Side-chain replacements in a nanobody against N-formylglutamate amidohydrolase

The nanobody covers a surface of bacterial N-formylglutamate amidohydrolase built mostly from loops, with a few helical residues. Arginines lie close to acidic side chains there, alongside aromatic, aliphatic and polar groups. All structures and binding effects described here come from computation, not experiment.

Target sequence: MLLHIPHSRTLMPIQYKSLPDLHLARHTDWFTDDLFMIEGAEHFVFPYSRFYADMERLANDPLEAQGMGIFYTQTPWGVTYRDKILPEYEDVMKLHQKWHENLKHATEQQLKDNGYAVLVDCHSFSHHQVTQPESELPDINIGTNAVGTSSALVELITHGFESQGYSVAVDRPYQYAIAPIVDDAFETVMIEINKRCYLTEDFQRSGNYSDTKQAIQRVMKLLLAYEQDHRGYQYL

Starting nanobody: QVQLQESGGGLVQAGGSLRLSCAASGNLWGIELLGWYRQAPGKEREFVAGIDGVSTYYADSVKGRFTISRDNAKNTVYLQMNSLKPEDTAVYYCAAYSDGQSAIYWGQGTQVTVSS

Backbone model:
């Protein structure tokens, strides 16, 4: 099993003095590198902030022109904090290329070794990231691809969280999961945890953090078992 | 898809007021921010104001003069512009942004002209 955790860290190789701390904090998937990590999976944890380089973005992303593509120059809330300087831009683009090449190769290697692969795209969200009121938002958003996300996988994740008292929505607010282009089919799914479940309004671990982590870990164990049961079979 | 329709632009004297409207339609799920950008002649398009599910956001140049609001029943965003200055002269664009969908949607723009 592969975990893609692109937005959990805040490290900056370069300091951007005009970048508001609040915008950085709101646009970070705090602690997803602790919540989702499990023994028996291969982890792709990006070490830098998405405000340095965004691993979720792909080539020709429509947000690149708005300064929110692979190379961020503007916050989602309208602050320009960075100039596009060619040496830095080239470093970010090389880092992005290397990241996606490594994710692709790891997917291919698991398909080769096991005949089956599951990629989990791990994120968190809040009401500051959608126009809907908090009362309309789920605790868990499952993002699906039309090809590569089976109904059995969605049902496993849905039941795993609902049995623990979490509300679940599929493709709401967000659709899609990261999917490397490989010759063979594999399963991919996005899991988005609502920050209200584990985070305070000032971006600290809430009193519910331990319970939320335990809930995610139980589902991640179900996914490892699901993958083990499908080892050496064709995709579902 | 998201479709955006602006209205309410025009000519106004300095110190005057205008109200812009933006009607949003289509699938609004996953839209993080609805808001306004502006583009003055020979300049890049700049953020003016935005609204998400909780908060409002303003560029420093418009704070205290402009107010963004939303009518959820009509899926309409408003920009109330008070104490207008000649430097506020621009084409004003409604925008809808989604990080998780990697998308931005634009209206066609509405001209605001502030005479001295």
């Amino acid at each position: 099993m592969l975990l893609h955790i692109p937005h959990s860290r805040t490290l900056m190789p370069i300091q951007y003095k005009s970048l508001p701390d609040l915008h950085l904090a709101r646009h970070t998937d705090w602690f997803t590198d602790d919540l989702f990590m499990i023994e028996g999976a291969e982890h792709f944890v990006f070490p830098y902030s998405r405000f340095y380089a965004d691993m979720e973005r792909l080539a020709n992303d429509p947000l690149e022109a708005q300064g929110m593509g692979i190379f961020y120059t503007q916050t989602p809330w309208g602050v320009t904090y960075r100039d596009k300087i060619l040496p830095e831009y080239e470093d970010v683009m090389k880092l992005h290329q290397k990241w996606h090449e490594n994710l692709k190769h790891a997917t291919e290697q698991q398909l080769k070794d096991n005949g089956y692969a599951v990629l989990v795209d791990c994120h968190s969200f809040s009401h500051h990231q959608v126009t809907q009121p908090e009362s309309e938002l789920p605790d868990i958003n499952i993002g699906t691809n039309a090809v590569g996300t089976s109904s059995a996988l969605v049902e496993l994740i849905t039941h795993g969280f609902e049995s623990q008292g979490y509300s679940v929505a599929v493709d709401r607010p967000y659709q899609y999961a990261i999917a490397p282009i490989v010759d063979d089919a594999f399963e991919t799914v996005m899991i988005e945890i609502n920050k209200r479940c584990y985070l305070t309004e000032d971006f600290q671990r809430s009193g519910n953090y331990s319970d939320t982590k335990q809930a995610i870990q139980r589902v991640m164990k179900l996914l490892l078992a699901y993958e083990q049961d499908h080892r050496g079979y064709q995709y579902l | 898809q998201v479709q955006l329709q602006e209205s309410g632009g025009g000519l106004v004297q300095a110190g005057g007021s205008l109200r812009l409207s933006c009607a949003a339609s289509g699938n609004l799920w996953g839209i993080e921010l609805l808001g306004w950008y502006r583009q003055a002649p020979g300049k890049e398009r700049e953020f003016v104001a935005g609204i998400d599910g909780v908060s409002t956001y303003y560029a420093d140049s418009v704070k205290g003069r402009f107010t963004i609001s939303r009518d959820n029943a009509k899926n309409t965003v408003y920009l109330q512009m008070n104490s207008l200055k000649p430097e506020d002269t621009a084409v004003y664009y409604c925008a809808a942004y989604s990080d998780g969908q990697s998308a931005i949607y634009w209206g066609q723009g509405t001209q605001v002209t502030v005479s001295s």

Residues are numbered sequentially along each chain, without an antibody numbering scheme. Each variant is made from the running best, initially the starting nanobody, and compared with it.

1. The binder with D99E is predicted to bind far less avidly than the running best. In CDR3, D99 forms salt bridges with target R50 and R57, hydrogen-bonds to R57 through a backbone contact and rests against H27, with the acidic D54 and E56 nearby. The variant cannot be placed reliably on the target. Since glutamate keeps the charge, its extra methylene probably misplaces the carboxylate among these mixed charges.

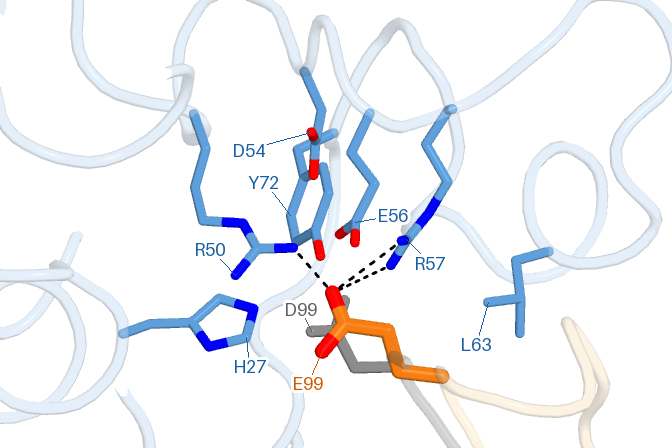
D99E near target H27, R50, D54, E56 and R57, with the old side chain gray, the new one orange and target residues blue. In every panel, a dashed line is a polar contact in that particular model; the text goes by what most predictions agree on, which may be fewer bonds.

2. The G30N variant is expected to bind much less tightly than the running best. G30, in CDR1, only grazes target Q132, P173 and Y174, and with asparagine no dependable binding arrangement emerges. Glycine may matter for its small size or backbone freedom.

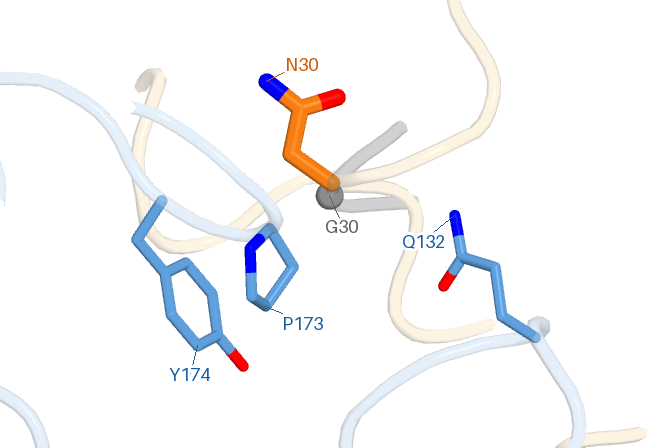
G30N beside target Q132, P173 and Y174.

3. S102M looks neutral for predicted binding and is not retained. The CDR3 serine hydrogen-bonds to target R57 and D61, whereas methionine lies against the same residues. Binder I31 also loses its packing on target T131. Nonpolar contact at position 102 apparently makes up for the polar bonds.

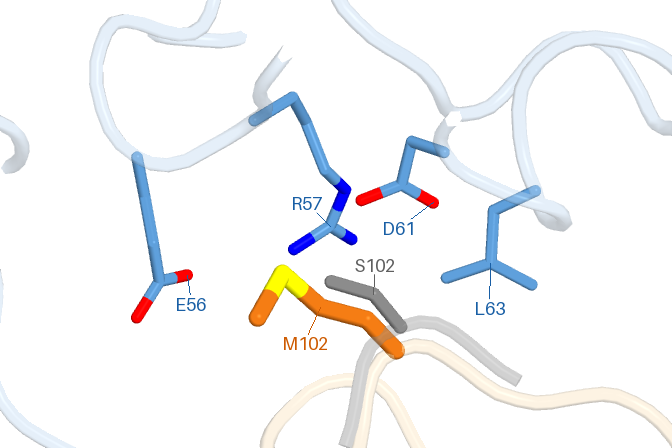
S102M with target E56, R57, D61 and L63.

4. Should G30R be made, recognition of the target is predicted to deteriorate sharply. A long, positive side chain replaces the glycine beside target P173 and Y174, and again the complex cannot be modelled with confidence. As neutral asparagine has the same effect, bulk or backbone restriction is a likelier cause than charge.

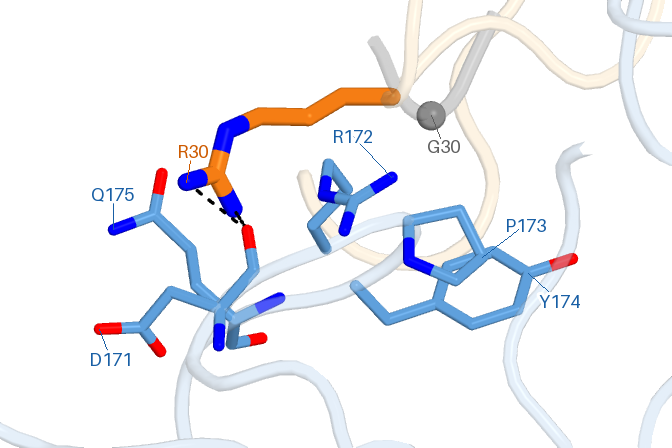
G30R beside the target stretch from D171 to Q175.

5. E32Q yields a binder predicted to grip the target more firmly, and it becomes the running best. In CDR1, E32 lies against target Q129 and hydrogen-bonds to Y174. Glutamine keeps the Q129 contact but loses the bond, so the contacts do not explain the gain. One possibility is that a carboxylate held at this length costs more in lost hydration than its bond repays.

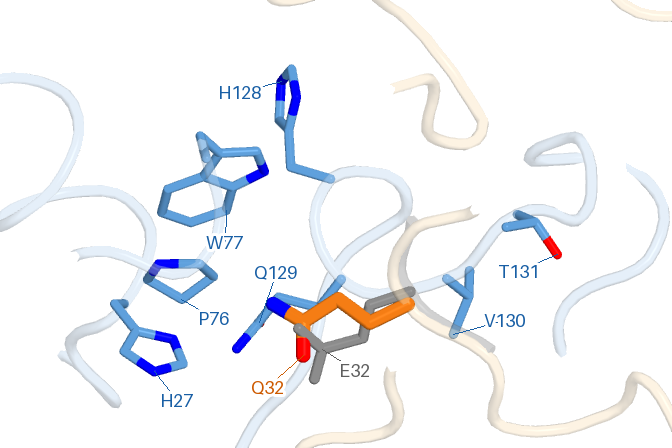
E32Q among target W77, H128, Q129, V130 and T131.

6. The binder with Q32D should, by prediction, bind far more avidly, and it takes over as the running best. Where glutamine merely rests on target Q129, aspartate hydrogen-bonds to Q129 and Y174 and also packs against Y174. Binder L33 gains contact with target W77, while binder L28 loses a backbone hydrogen bond to target Q132. Glutamate carries the same charge, so the advantage probably comes from a shorter side chain that places the carboxylate well.

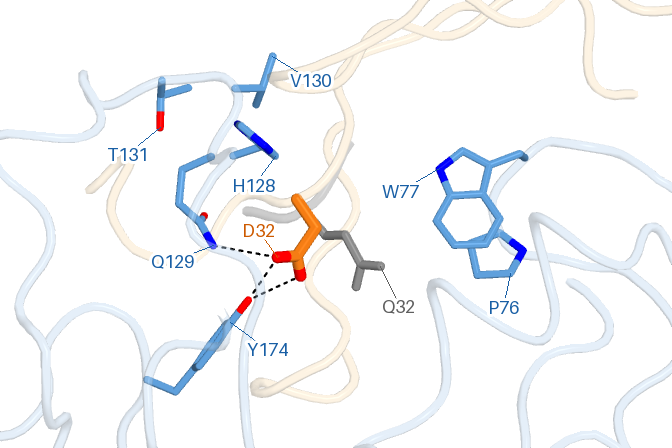
Q32D with target H128, Q129, V130, T131 and Y174.

7. The S55G variant is expected to bind more tightly and is carried forward as the running best. S55, in CDR2, only brushes target R26, and glycine makes no persistent contact. Binder L33 leaves target W77, and binder S102 loses its bond to target D61. These losses do not account for the gain, which may reflect a more comfortable CDR2 backbone.

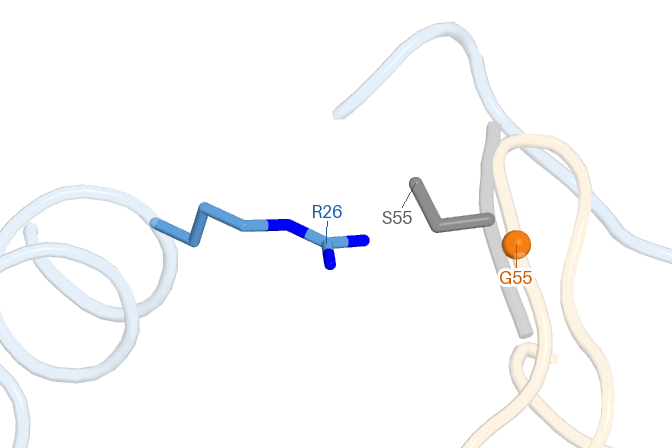
S55G near target R26.

8. G100S looks like a large step backward in predicted binding. The CDR3 glycine lightly touches target E56, Y174 and Q175, whereas serine presses on Y174. CDR1 shifts as well: binder L28 and I31 lose their respective contacts with target T131 and V130, while binder L28, G30 and I31 gain backbone hydrogen bonds to target Q132, P173 and T131. Even a small side chain here may disturb how the loops sit together.

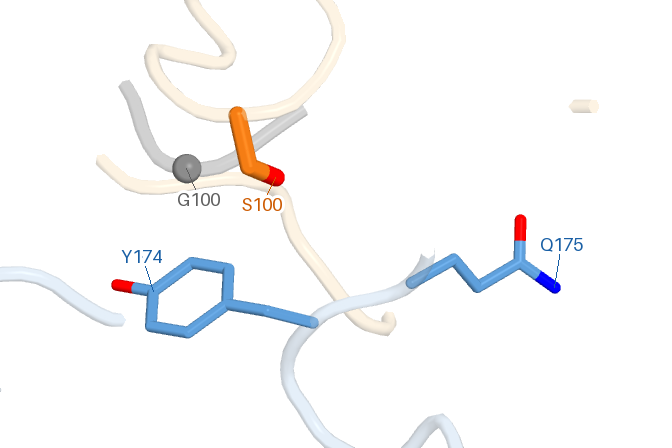
G100S beside target Y174 and Q175.

9. With I104T, recognition of the target is predicted to deteriorate. In CDR3, I104 packs against target L63 and Q66. Threonine keeps the Q66 contact and adds a hydrogen bond there, but no longer reaches L63. Binder Y37 also bonds to Q66, and binder W29 and L33 gain packing, while binder Q101 leaves target Y174. The new contacts seem a poor exchange for nonpolar cover of L63.

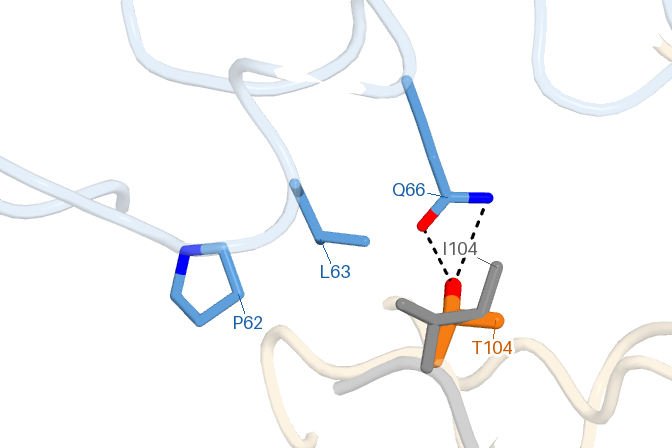
I104T with target P62, L63 and Q66.

10. G30Y yields a binder expected to grip less firmly than the running best. Glycine skims target Q129, P173 and Y174, whereas tyrosine settles against P173. Binder S102 regains its bond to target D61, but binder I31 and Q101 lose their packing on target V130 and Y174, and binder D99 nears the like-charged target D54. As with asparagine and arginine, a side chain here seems to cost more than it contributes.

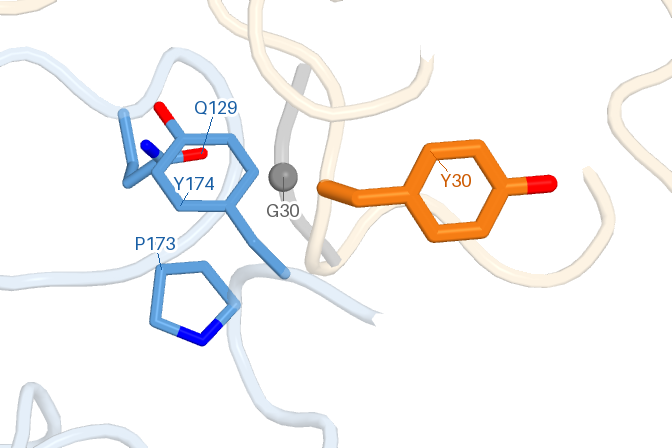
G30Y with target Q129, P173 and Y174.

11. The binder with S98I is predicted to bind less avidly than the running best. S98, in CDR3, has only marginal contact with target L63 and Y174. Isoleucine packs against Y174 with no other contact changing, so the loss has no evident source at the interface. A larger side chain may strain the loop beside binder D99.

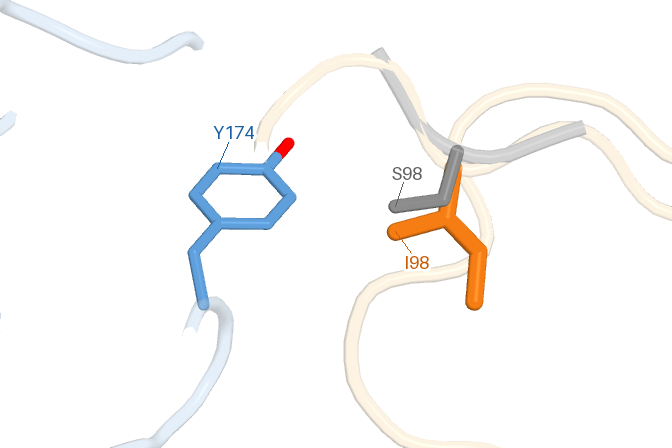
S98I next to target Y174.

12. The A103E variant is expected to bind about as tightly as the running best, which stays unchanged. Alanine and glutamate alike only skirt target P62 and L63, although binder V54 gains contact with target R26. This CDR3 side chain probably faces solvent, where added length and charge matter little.

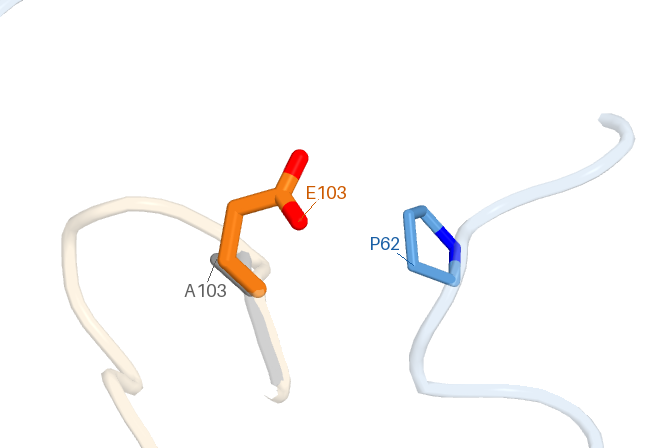
A103E near target P62.

13. S98R looks like a major setback for predicted binding. Arginine gives up serine's light touch on target L63 and Y174 and finds no stable partner. CDR1 shifts much as with G100S: binder L28 leaves target T131, and binder I31 trades packing on V130 for backbone bonding to T131. Together with S98I, this suggests that position 98 has little room.

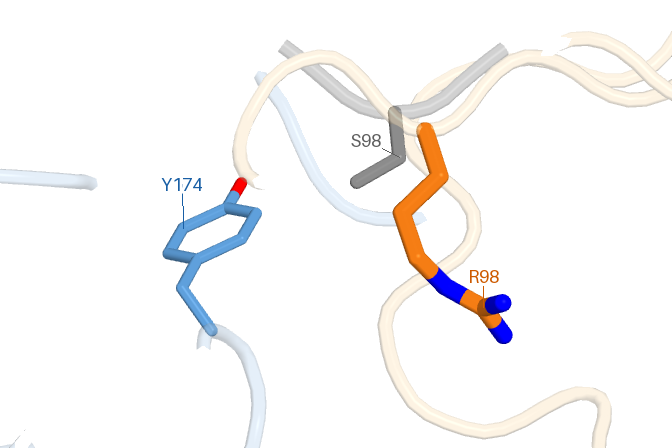
S98R near target Y174.

14. Should D32A be made, recognition is predicted to deteriorate greatly. Alanine still touches target Q129, but loses aspartate's hydrogen bonds to Q129 and Y174 and its packing on Y174. Binder L28 and I31 again lose their respective packing on target T131 and V130. Shortness alone is therefore insufficient, and the carboxylate probably helps hold CDR1 in place.

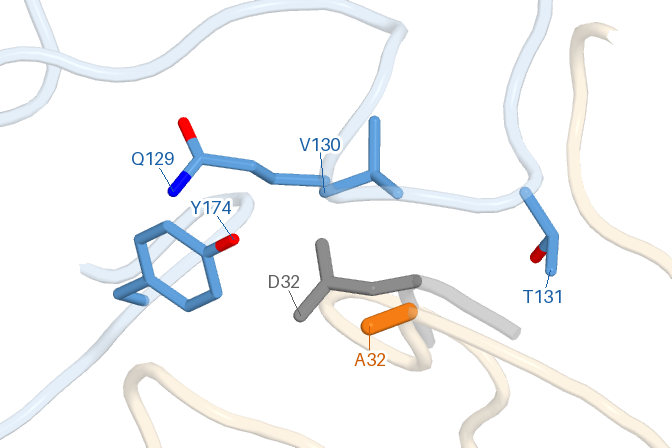
D32A with target Q129, V130, T131 and Y174.

The best design overall is variant 7, which differs from the start by E32D and S55G. Its predicted binding is far better than that of the starting nanobody, and its interface is modelled with confidence.

Final nanobody: QVQLQESGGGLVQAGGSLRLSCAASGNLWGIDLLGWYRQAPGKEREFVAGIDGVGTYYADSVKGRFTISRDNAKNTVYLQMNSLKPEDTAVYYCAAYSDGQSAIYWGQGTQVTVSS

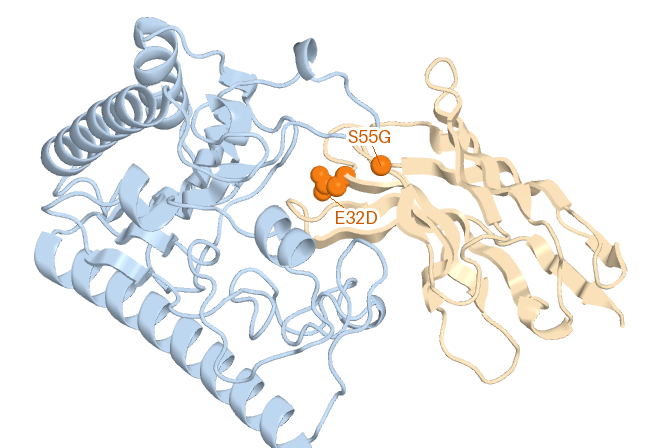
The whole final complex, with the target pale blue, the binder pale orange and the side chains that differ from the start as orange spheres.

The predictions favor a binder with short, well-placed acidic side chains: aspartate at 32 for target Q129 and Y174, and aspartate at 99 for target R50 and R57. They also favor isoleucine over threonine at 104, against target L63 and Q66. Other binder residues support the modelled interface but are untested by replacement: W29 on target R172 and P173, F47 and Y57 on target W77, D52 paired with target R26, and Y97 on target L63, M68 and P76.

Glycine is preferred at binder positions 30, 55 and 100, and a small serine at 98, while 102 accepts methionine and 103 accepts glutamate. The changes to avoid are lengthening either key aspartate, removing the carboxylate of D32, and adding bulk beside target P173 and Y174, where extra packing repeatedly accompanies weaker predicted binding.